Designing an antibody against a Piscirickettsiaceae carrier domain-containing protein

The binder covers a largely helical surface of this carrier domain-containing protein, where hydrophobic side chains lie among serines, glutamines and acidic residues.

Target sequence: MTQSAQTLTDIEAALIECIQDSAGQQGTLTSTSNFVQSGLLDSFAILSLIMQLEQQFAIKFTIDELANTELQTVSGMAQAIADKLAQNASN

Starting antibody Fv: VH: EVQLVESGGGLVQPGGSLRLSCAASGFDVDKNLVHWVRQAPGKGLEWVAVILPKLGITAYADSVKGRFTISADTSKNTAYLQMNSLRAEDTAVYYCARGLSELNPFLAYWGQGTLVTVSS VL: DIQMTQSPSSLSASVGDRVTITCRASQDVSNYLAWYQQKPGKAPKLLIYSADTLQSGVPSRFSGSGSGTDFTLTISSLQPEDFATYYCQQSLKGSLTFGQGTKVEIK

The two are predicted to dock like this:
């Protein structure tokens, strides 16, 4: 595994754990799952998830980013988090 | 500067309706969480509802579900609280509020409030 | 849903006293807790967010601590302008929930 692939896998696992904690368990959640449109999370739970991710990874999302349906999947959100972490390290 | 101004409060009979407005300036209502929080006379704060128009997000307290509807007109940069089937216990000062940042629910910005009195 | 319980409901203290107000959540809210001050006839003012972070413009005599279910607001040296009601509020689980408030009266 490359360092980038390992980091992305770790971010996906953390994201899945956060979603399952908010949803109360037991859905099958994969990297292609759309955690916004699936109905797994209500509107407030979605907001709480984003707030937790921003704190856990020390990153910020814009509303325009979150309106992008590609970020509404585990893999898309994990990639966005990875990109933001890389940008922070470059700055 | 961020400002929120509530209006539309007044005296209404039980079972009646009112629509509150929250006119915002200094930020885009379309891209921010806007909350309604109420306070009955001599009582504590009670969260009522939230909207984030860009993401199509609304949420309500159990005490108002089915009776109140939060909405926004982004062209007027204004949020609304439509209150139907009003009860005496809905008597309160209604505040609108915004978080520290677009997605942050720590309510840093508040309006002055508008009084709703539900009484015969 | 989550209940937020503040203690005490009211207190009286002298100028210069150390005042401590507690807030207990019925579920783990991590550090997603805020403290507000409200003076009569005014809107609430955010004092502390993320359990322990002081909001801009708030005097350093205010501090917050705790995580999970137990939280504390401390005023290290009470001033006459600190006469107010204080509210905690969680923002993680299911809704925004306020505590019932703590009224601080100056002797």
């Amino acid at each position: 595994m490359t360092q980038s692939a390992q980091t992305l896998t770790d971010i996906e696992a953390a994201l899945i754990e956060c979603i399952q904690d908010s949803a109360g368990q037991q859905g099958t959640l994969t990297s292609t799952s759309n955690f916004v449109q699936s109905g797994l999370l209500d509107s407030f739970a979605i907001l709480s998830l984003i707030m937790q991710l921003e704190q856990q990874f020390a990153i910020k999302f814009t509303i325009d980013e979150l309106a992008n349906t590609e970020l509404q999947t585990v893999s898309g959100m994990a990639q966005a988090i990875a990109d933001k972490l890389a940008q922070n390290a470059s700055n | 500067e961020v400002q929120l101004v509530e209006s539309g409060g007044g005296l209404v009979q039980p079972g009646g309706s009112l629509r509150l407005s929250c006119a915002a300036s200094g930020f885009d209502v379309d891209k921010n969480l806007v909350h309604w929080v109420r306070q009955a006379p001599g009582k504590g704060l009670e969260w009522v509802a939230v909207i984030l128009p860009k993401l199509g997000i609304t949420a309500y307290a159990d005490s108002v579900k089915g009776r109140f509807t939060i909405s926004a007109d982004t062209s007027k940069n204004t949020a609304y609280l439509q209150m139907n089937s009003l009860r005496a216990e809905d008597t309160a000062v209604y505040y609108c509020a915004r978080g520290l940042s677009e997605l942050n629910p720590f309510l840093a910005y508040w309006g002055q409030g508008t009084l709703v009195t539900v009484s015969s | 849903d989550i209940q937020m319980t503040q203690s005490p409901s009211s207190l009286s203290a002298s100028v210069g006293d150390r005042v401590t107000i507690t807030c207990r959540a019925s579920q783990d809210v991590s550090n997603y807790l805020a403290w507000y001050q409200q003076k009569p006839g005014k809107a609430p003012k955010l004092l502390i967010y993320s359990a322990d972070t002081l909001q801009s413009g708030v005097p350093s005599r205010f501090s917050g601590s705790g995580s999970g279910t137990d939280f504390t607001l401390t005023i290290s040296s009470l001033q006459p302008e600190d006469f107010a009601t204080y509210y905690c509020q969680q923002s993680l689980k299911g809704s925004l929930t306020f505590g019932q408030g703590t009224k601080v009266e100056i002797k």

The prefixes H: and L: mark the binder's heavy and light chains, and residues without a prefix belong to the target. Numbering is sequential along each chain. All structures and binding outcomes here come from computation, and none has been measured. Each step is compared with the current lead, initially the starting design, and its changes are kept only where stated.

Step 1. What do H:E102M and H:L103F do in CDR-H3?

Result: Predicted binding is weaker. H:M102 still touches I63 but cannot make glutamate's hydrogen bond to its backbone. H:F103 adds I50 and F61 to leucine's contacts, while the H:K31 salt bridge to D64 and the H:K54 contact with A67 disappear. These losses may outweigh the extra packing.

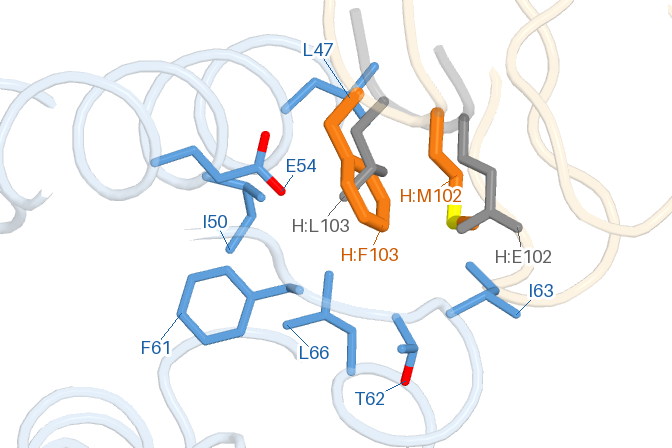
H:E102M and H:L103F near I50, F61, I63 and L66, with old side chains gray, new ones orange and target residues blue. The close-ups each come from a single predicted structure, whose polar contacts are dashed; the text counts only contacts that most of the models share.

Step 2. How does L:Y32F in CDR-L1 fare with L:S91N in CDR-L3?

Result: Predicted binding is about the same. Without its hydroxyl, the ring still lies against M51 and Q55 and also meets Q52. L:N91 rests on M51, which serine only grazed, but the added contacts bring no clear benefit.

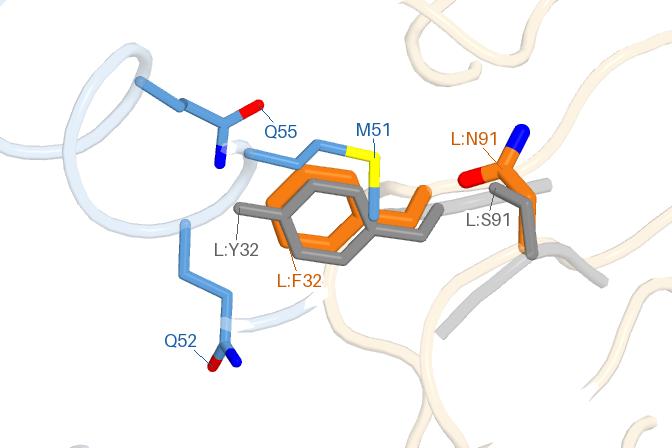
L:Y32F and L:S91N beside M51, Q52 and Q55.

Step 3. What follows from H:K31W in CDR-H1 and H:I57N in CDR-H2?

Result: Predicted binding is much weaker. In the lead, H:K31 touches I63 and pairs with D64, while H:I57 covers S43 and L47. The variant cannot be placed reliably, so the lost charge and hydrophobic cover are only possible explanations.

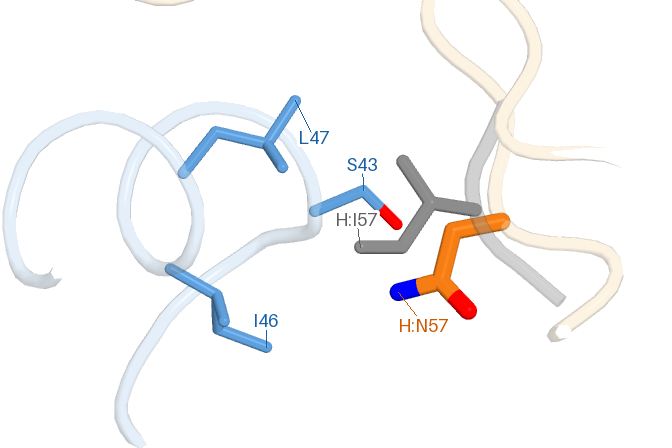
H:I57N overlaid on the lead's pose, near S43, I46 and L47.

Step 4. What about H:P105I in CDR-H3 with L:L92T in CDR-L3?

Result: The pair weakens predicted binding. H:I105 keeps proline's M51 contact and adds F44, but L:T92 loses leucine's Q52 contact and backbone hydrogen bond to S48. L:G94 bonds to S48 instead, and H:L55 leaves I63. Threonine may be too short for this site.

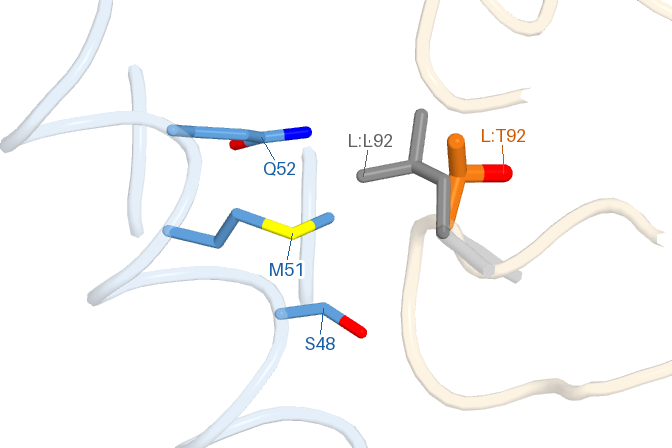
L:L92T beside S48, M51 and Q52.

Step 5. How do H:A59Y in CDR-H2 and L:N31K in CDR-L1 compare with the lead?

Result: Binding is predicted to be weaker. Tyrosine meets F44, as alanine already did. Lysine gives up asparagine's hydrogen bond to Q55 without finding a steady partner, and L:L92 leaves Q52, suggesting a looser hold on these glutamines.

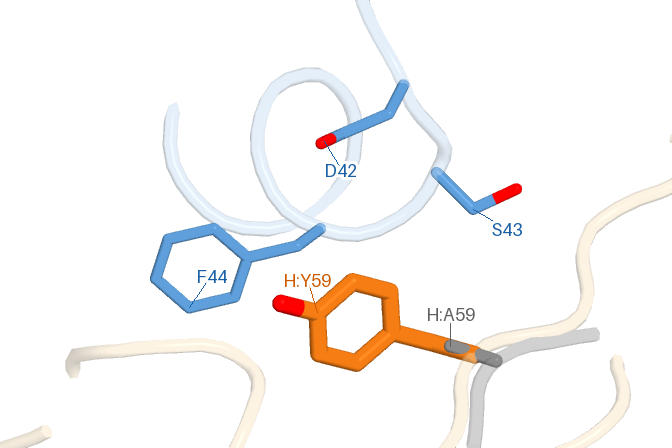
H:A59Y near D42, S43 and F44.

Step 6. What happens with H:L55N and H:I57P in CDR-H2?

Result: Predicted binding weakens. Polar H:N55 loses leucine's packing against I63, L66 and A67, and H:P57 keeps S43 but not L47. H:K31 and H:K54 also lose contacts. Uncovering this hydrophobic patch probably costs more than a new H:F106 contact with M51 returns.

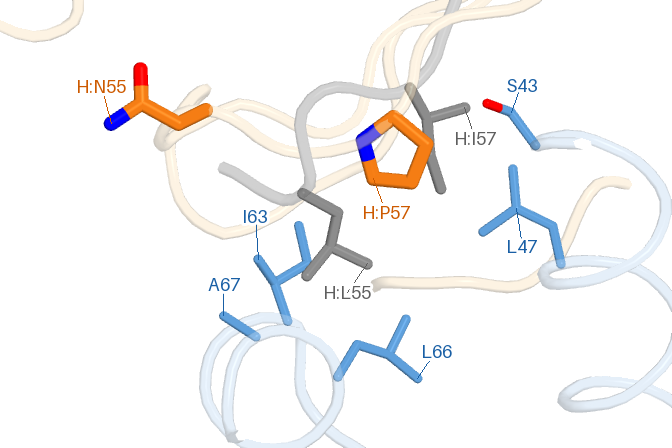
H:L55N and H:I57P with S43, L47, I63, L66 and A67.

Step 7. What if the same positions take H:L55F and H:I57L?

Result: Predicted binding is weaker. H:L57 preserves isoleucine's contacts, and H:F55 trades A67 for V36 and I46. However, H:T58 loses its backbone hydrogen bond to S43, and H:E102 and H:L103 leave I63. The new shapes may displace their neighbours.

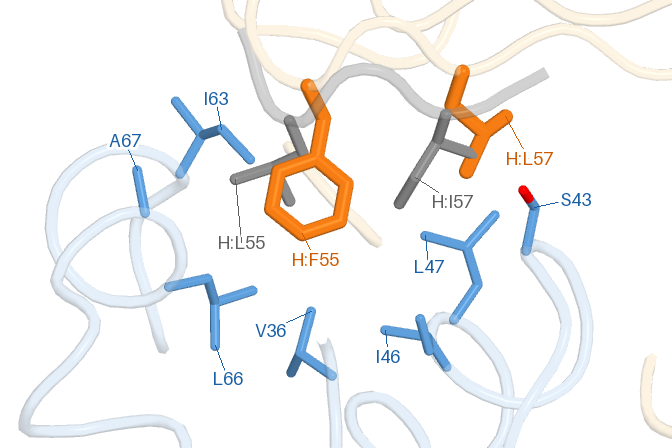
H:L55F and H:I57L among V36, S43, I46, L47, I63 and L66.

Step 8. What does L:Y32F do alongside L:S91G?

Result: Predicted binding is stronger, and this becomes the current lead. L:F32 again adds Q52, glycine only grazes F44 and M51 as serine did, and H:L103 leaves L66. This design differs from step 2 only at L:91, so glycine is preferred to asparagine here, perhaps because it gives the loop room.

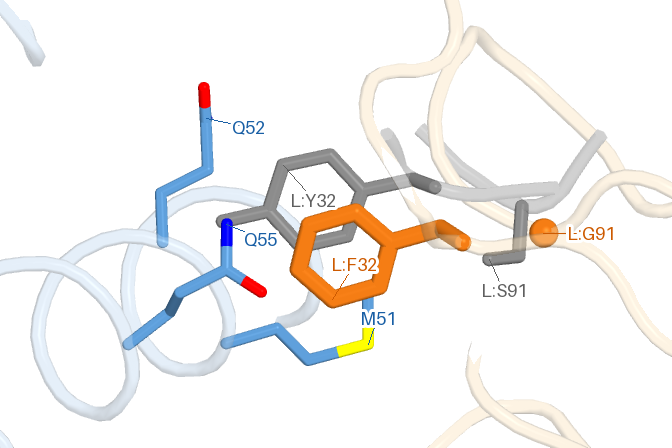
L:Y32F and L:S91G beside M51, Q52 and Q55.

Step 9. How do L:G94K and L:S95G in CDR-L3 fare?

Result: Predicted binding strengthens, and both changes join the lead. Each position only brushes F44 before and after, so the contacts do not explain the gain.

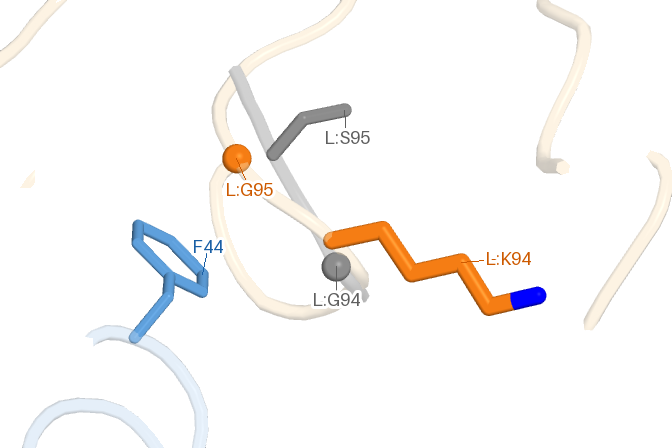
L:G94K and L:S95G near F44.

Step 10. What comes of H:K54E in CDR-H2 with H:P105F in CDR-H3?

Result: The variant has weaker predicted binding. H:E54 keeps I63, loses A67 and puts a negative charge near D64, which probably repels it. H:F105 extends from M51 to F44 and L47, while the lead's hydrogen bond from L:S30 to Q55 is lost.

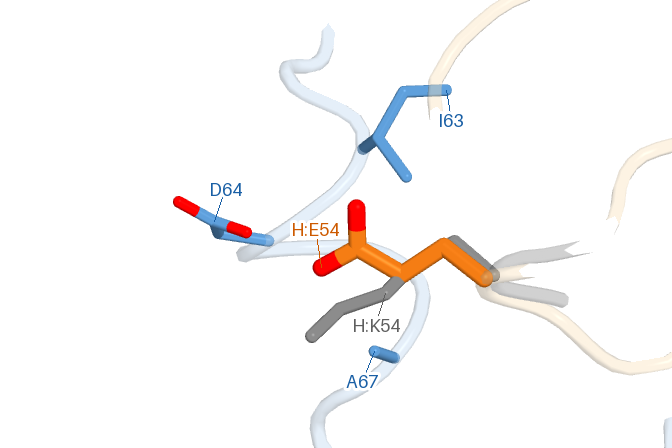
H:K54E beside I63, D64 and A67.

Step 11. What is the effect of H:V34I in CDR-H1 and H:T58I in CDR-H2?

Result: Predicted binding is essentially unchanged. Neither residue at H:34 steadily touches the target, and H:58 bonds to S43 through its backbone, which isoleucine also offers. Elsewhere, H:K54 gains a salt bridge to D64 and H:A59 leaves F44.

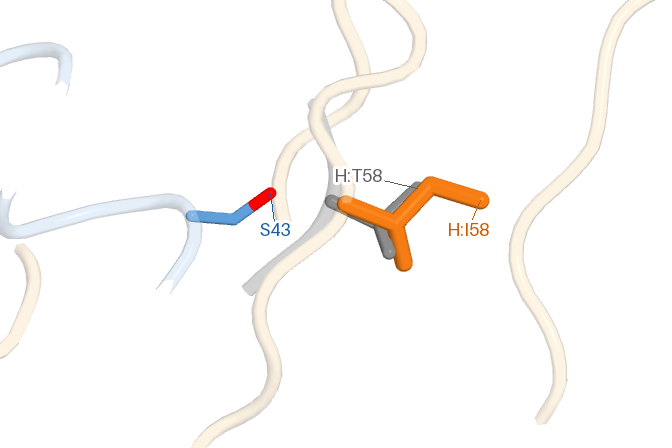
H:T58I next to S43.

Step 12. What do H:S101T and H:E102F do in CDR-H3?

Result: Binding is predicted to be stronger, and both changes are carried forward. Glutamate by now only rests against I63, whereas phenylalanine spans T62, I63 and L66. Serine grazed K60, and threonine has no steady partner. H:L103 shifts from I63 to M51, H:L52 meets I63, and H:K31 loses its salt bridge. Aromatic cover of the hydrophobic patch is a plausible cause, though neither change is tested alone.

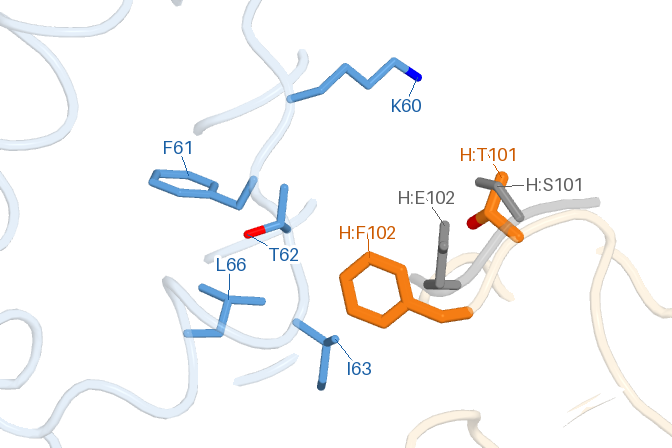
H:S101T and H:E102F near K60, T62, I63 and L66.

Step 13. How does L:S30Q in CDR-L1 fare with L:L92I in CDR-L3?

Result: Predicted binding stays about level. Glutamine keeps serine's hydrogen bond to Q55 and adds one to Q52. Isoleucine retains leucine's hold on S48 and Q52 and also reaches M51, so these similar replacements appear tolerated.

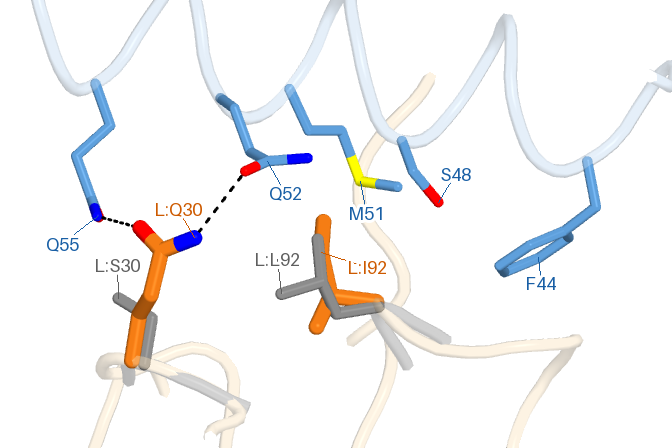
L:S30Q and L:L92I with S48, M51, Q52 and Q55.

Step 14. What if those positions take L:S30Y and L:L92A?

Result: Predicted binding is weaker. Tyrosine touches Q52 and bonds to D21 instead of Q55. Alanine keeps the backbone bond to S48 but loses the packing on S48 and Q52, presumably for lack of reach. The H:T58 bond to S43 and the L:F32 contact with Q55 also go.

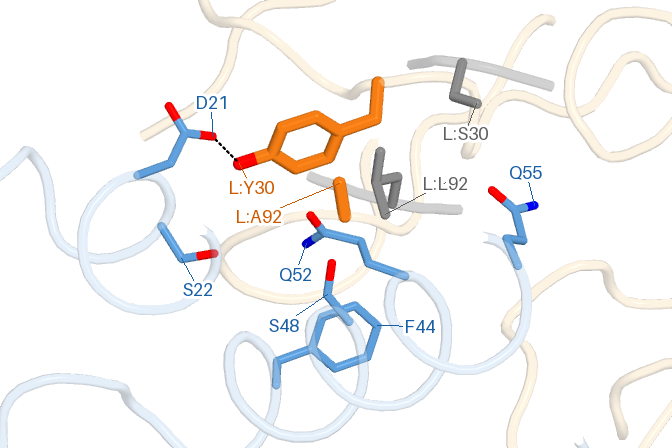
L:S30Y and L:L92A near D21, S48, Q52 and Q55.

Step 15. What follows from H:P105N in CDR-H3 and L:K94P in CDR-L3?

Result: Predicted binding is far weaker. Asparagine only skims M51, where proline sat, H:L103 also leaves M51, and L:N31 loses its bond to Q55. New contacts with F44 from L:P94, H:W47 and H:A59 do not compensate, suggesting that M51 needs nonpolar cover.

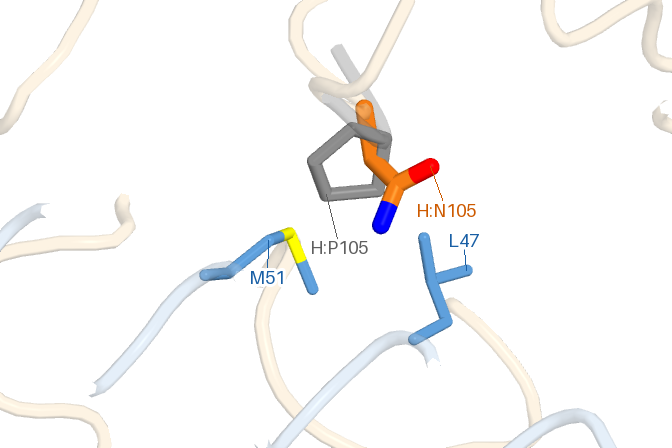
H:P105N beside L47 and M51.

Step 16. What about L:F32M in CDR-L1 with L:L92F in CDR-L3?

Result: The pair greatly weakens predicted binding. Methionine keeps M51 but loses Q55, and L:F92 gives up leucine's packing and backbone bond to S48. H:P105 leaves M51, and L:S30 loses its bond to Q55. A ring at L:92 may be too bulky to sit against the helix.

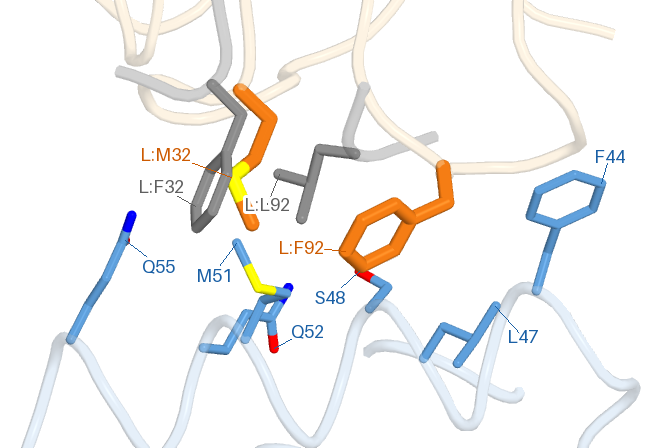
L:F32M and L:L92F among S48, M51, Q52 and Q55.

Step 17. How do H:K54N in CDR-H2 and L:G95I in CDR-L3 fare?

Result: Binding is predicted to be much weaker. H:N54 keeps I63 but loses A67 and the positive charge. L:I95, like glycine, only brushes F44. Despite new packing elsewhere on F44 and L47, hydrogen bonds to S43 and Q55 vanish, possibly because a branched residue reshapes CDR-L3 and shifts the binder.

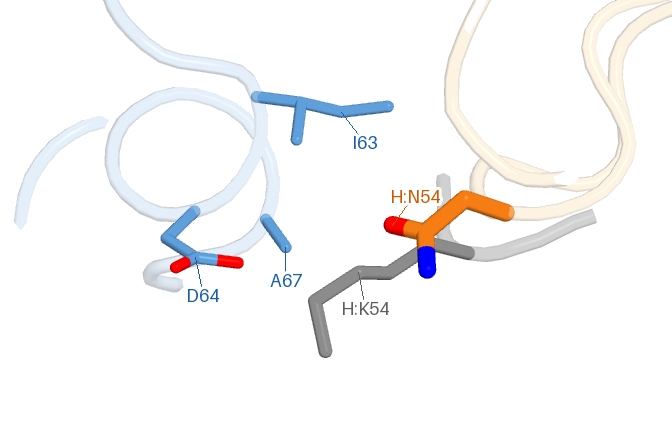
H:K54N near I63, D64 and A67.

The best design is the lead from step 12, with far stronger predicted binding than the start and a confidently modelled interface. It carries H:S101T, H:E102F, L:Y32F, L:S91G, L:G94K and L:S95G.

Final sequence: VH: EVQLVESGGGLVQPGGSLRLSCAASGFDVDKNLVHWVRQAPGKGLEWVAVILPKLGITAYADSVKGRFTISADTSKNTAYLQMNSLRAEDTAVYYCARGLTFLNPFLAYWGQGTLVTVSS VL: DIQMTQSPSSLSASVGDRVTITCRASQDVSNFLAWYQQKPGKAPKLLIYSADTLQSGVPSRFSGSGSGTDFTLTISSLQPEDFATYYCQQGLKKGLTFGQGTKVEIK

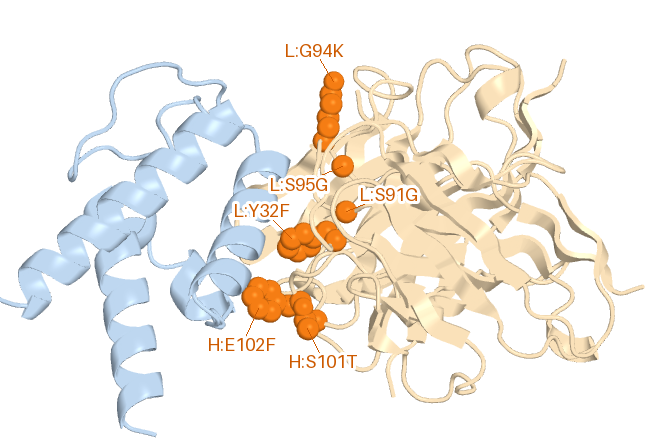
The final complex, with the target pale blue, the binder pale orange and side chains that differ from the start as orange spheres.

The predictions favor well-fitted hydrophobic cover with hydrogen bonds at its edges, though paired changes leave most individual preferences inferred. Around I63, L66 and A67, that means phenylalanine at H:102, leucine at H:55 and lysine at H:54. H:L33 and H:I57 cover L47, L:L96 covers F44, and H:L103, H:P105 and L:F32 surround M51. Leucine or isoleucine suits L:92, and glycine suits L:91 and L:95. Backbone bonds from H:T58 to S43 and L:L92 to S48 are worth preserving, as are polar partners for Q55 at L:30 and L:31.

The predictions argue against a negative charge near D64, asparagine in place of the hydrophobic contacts, and bulk that reaches new residues at the cost of existing hydrogen bonds.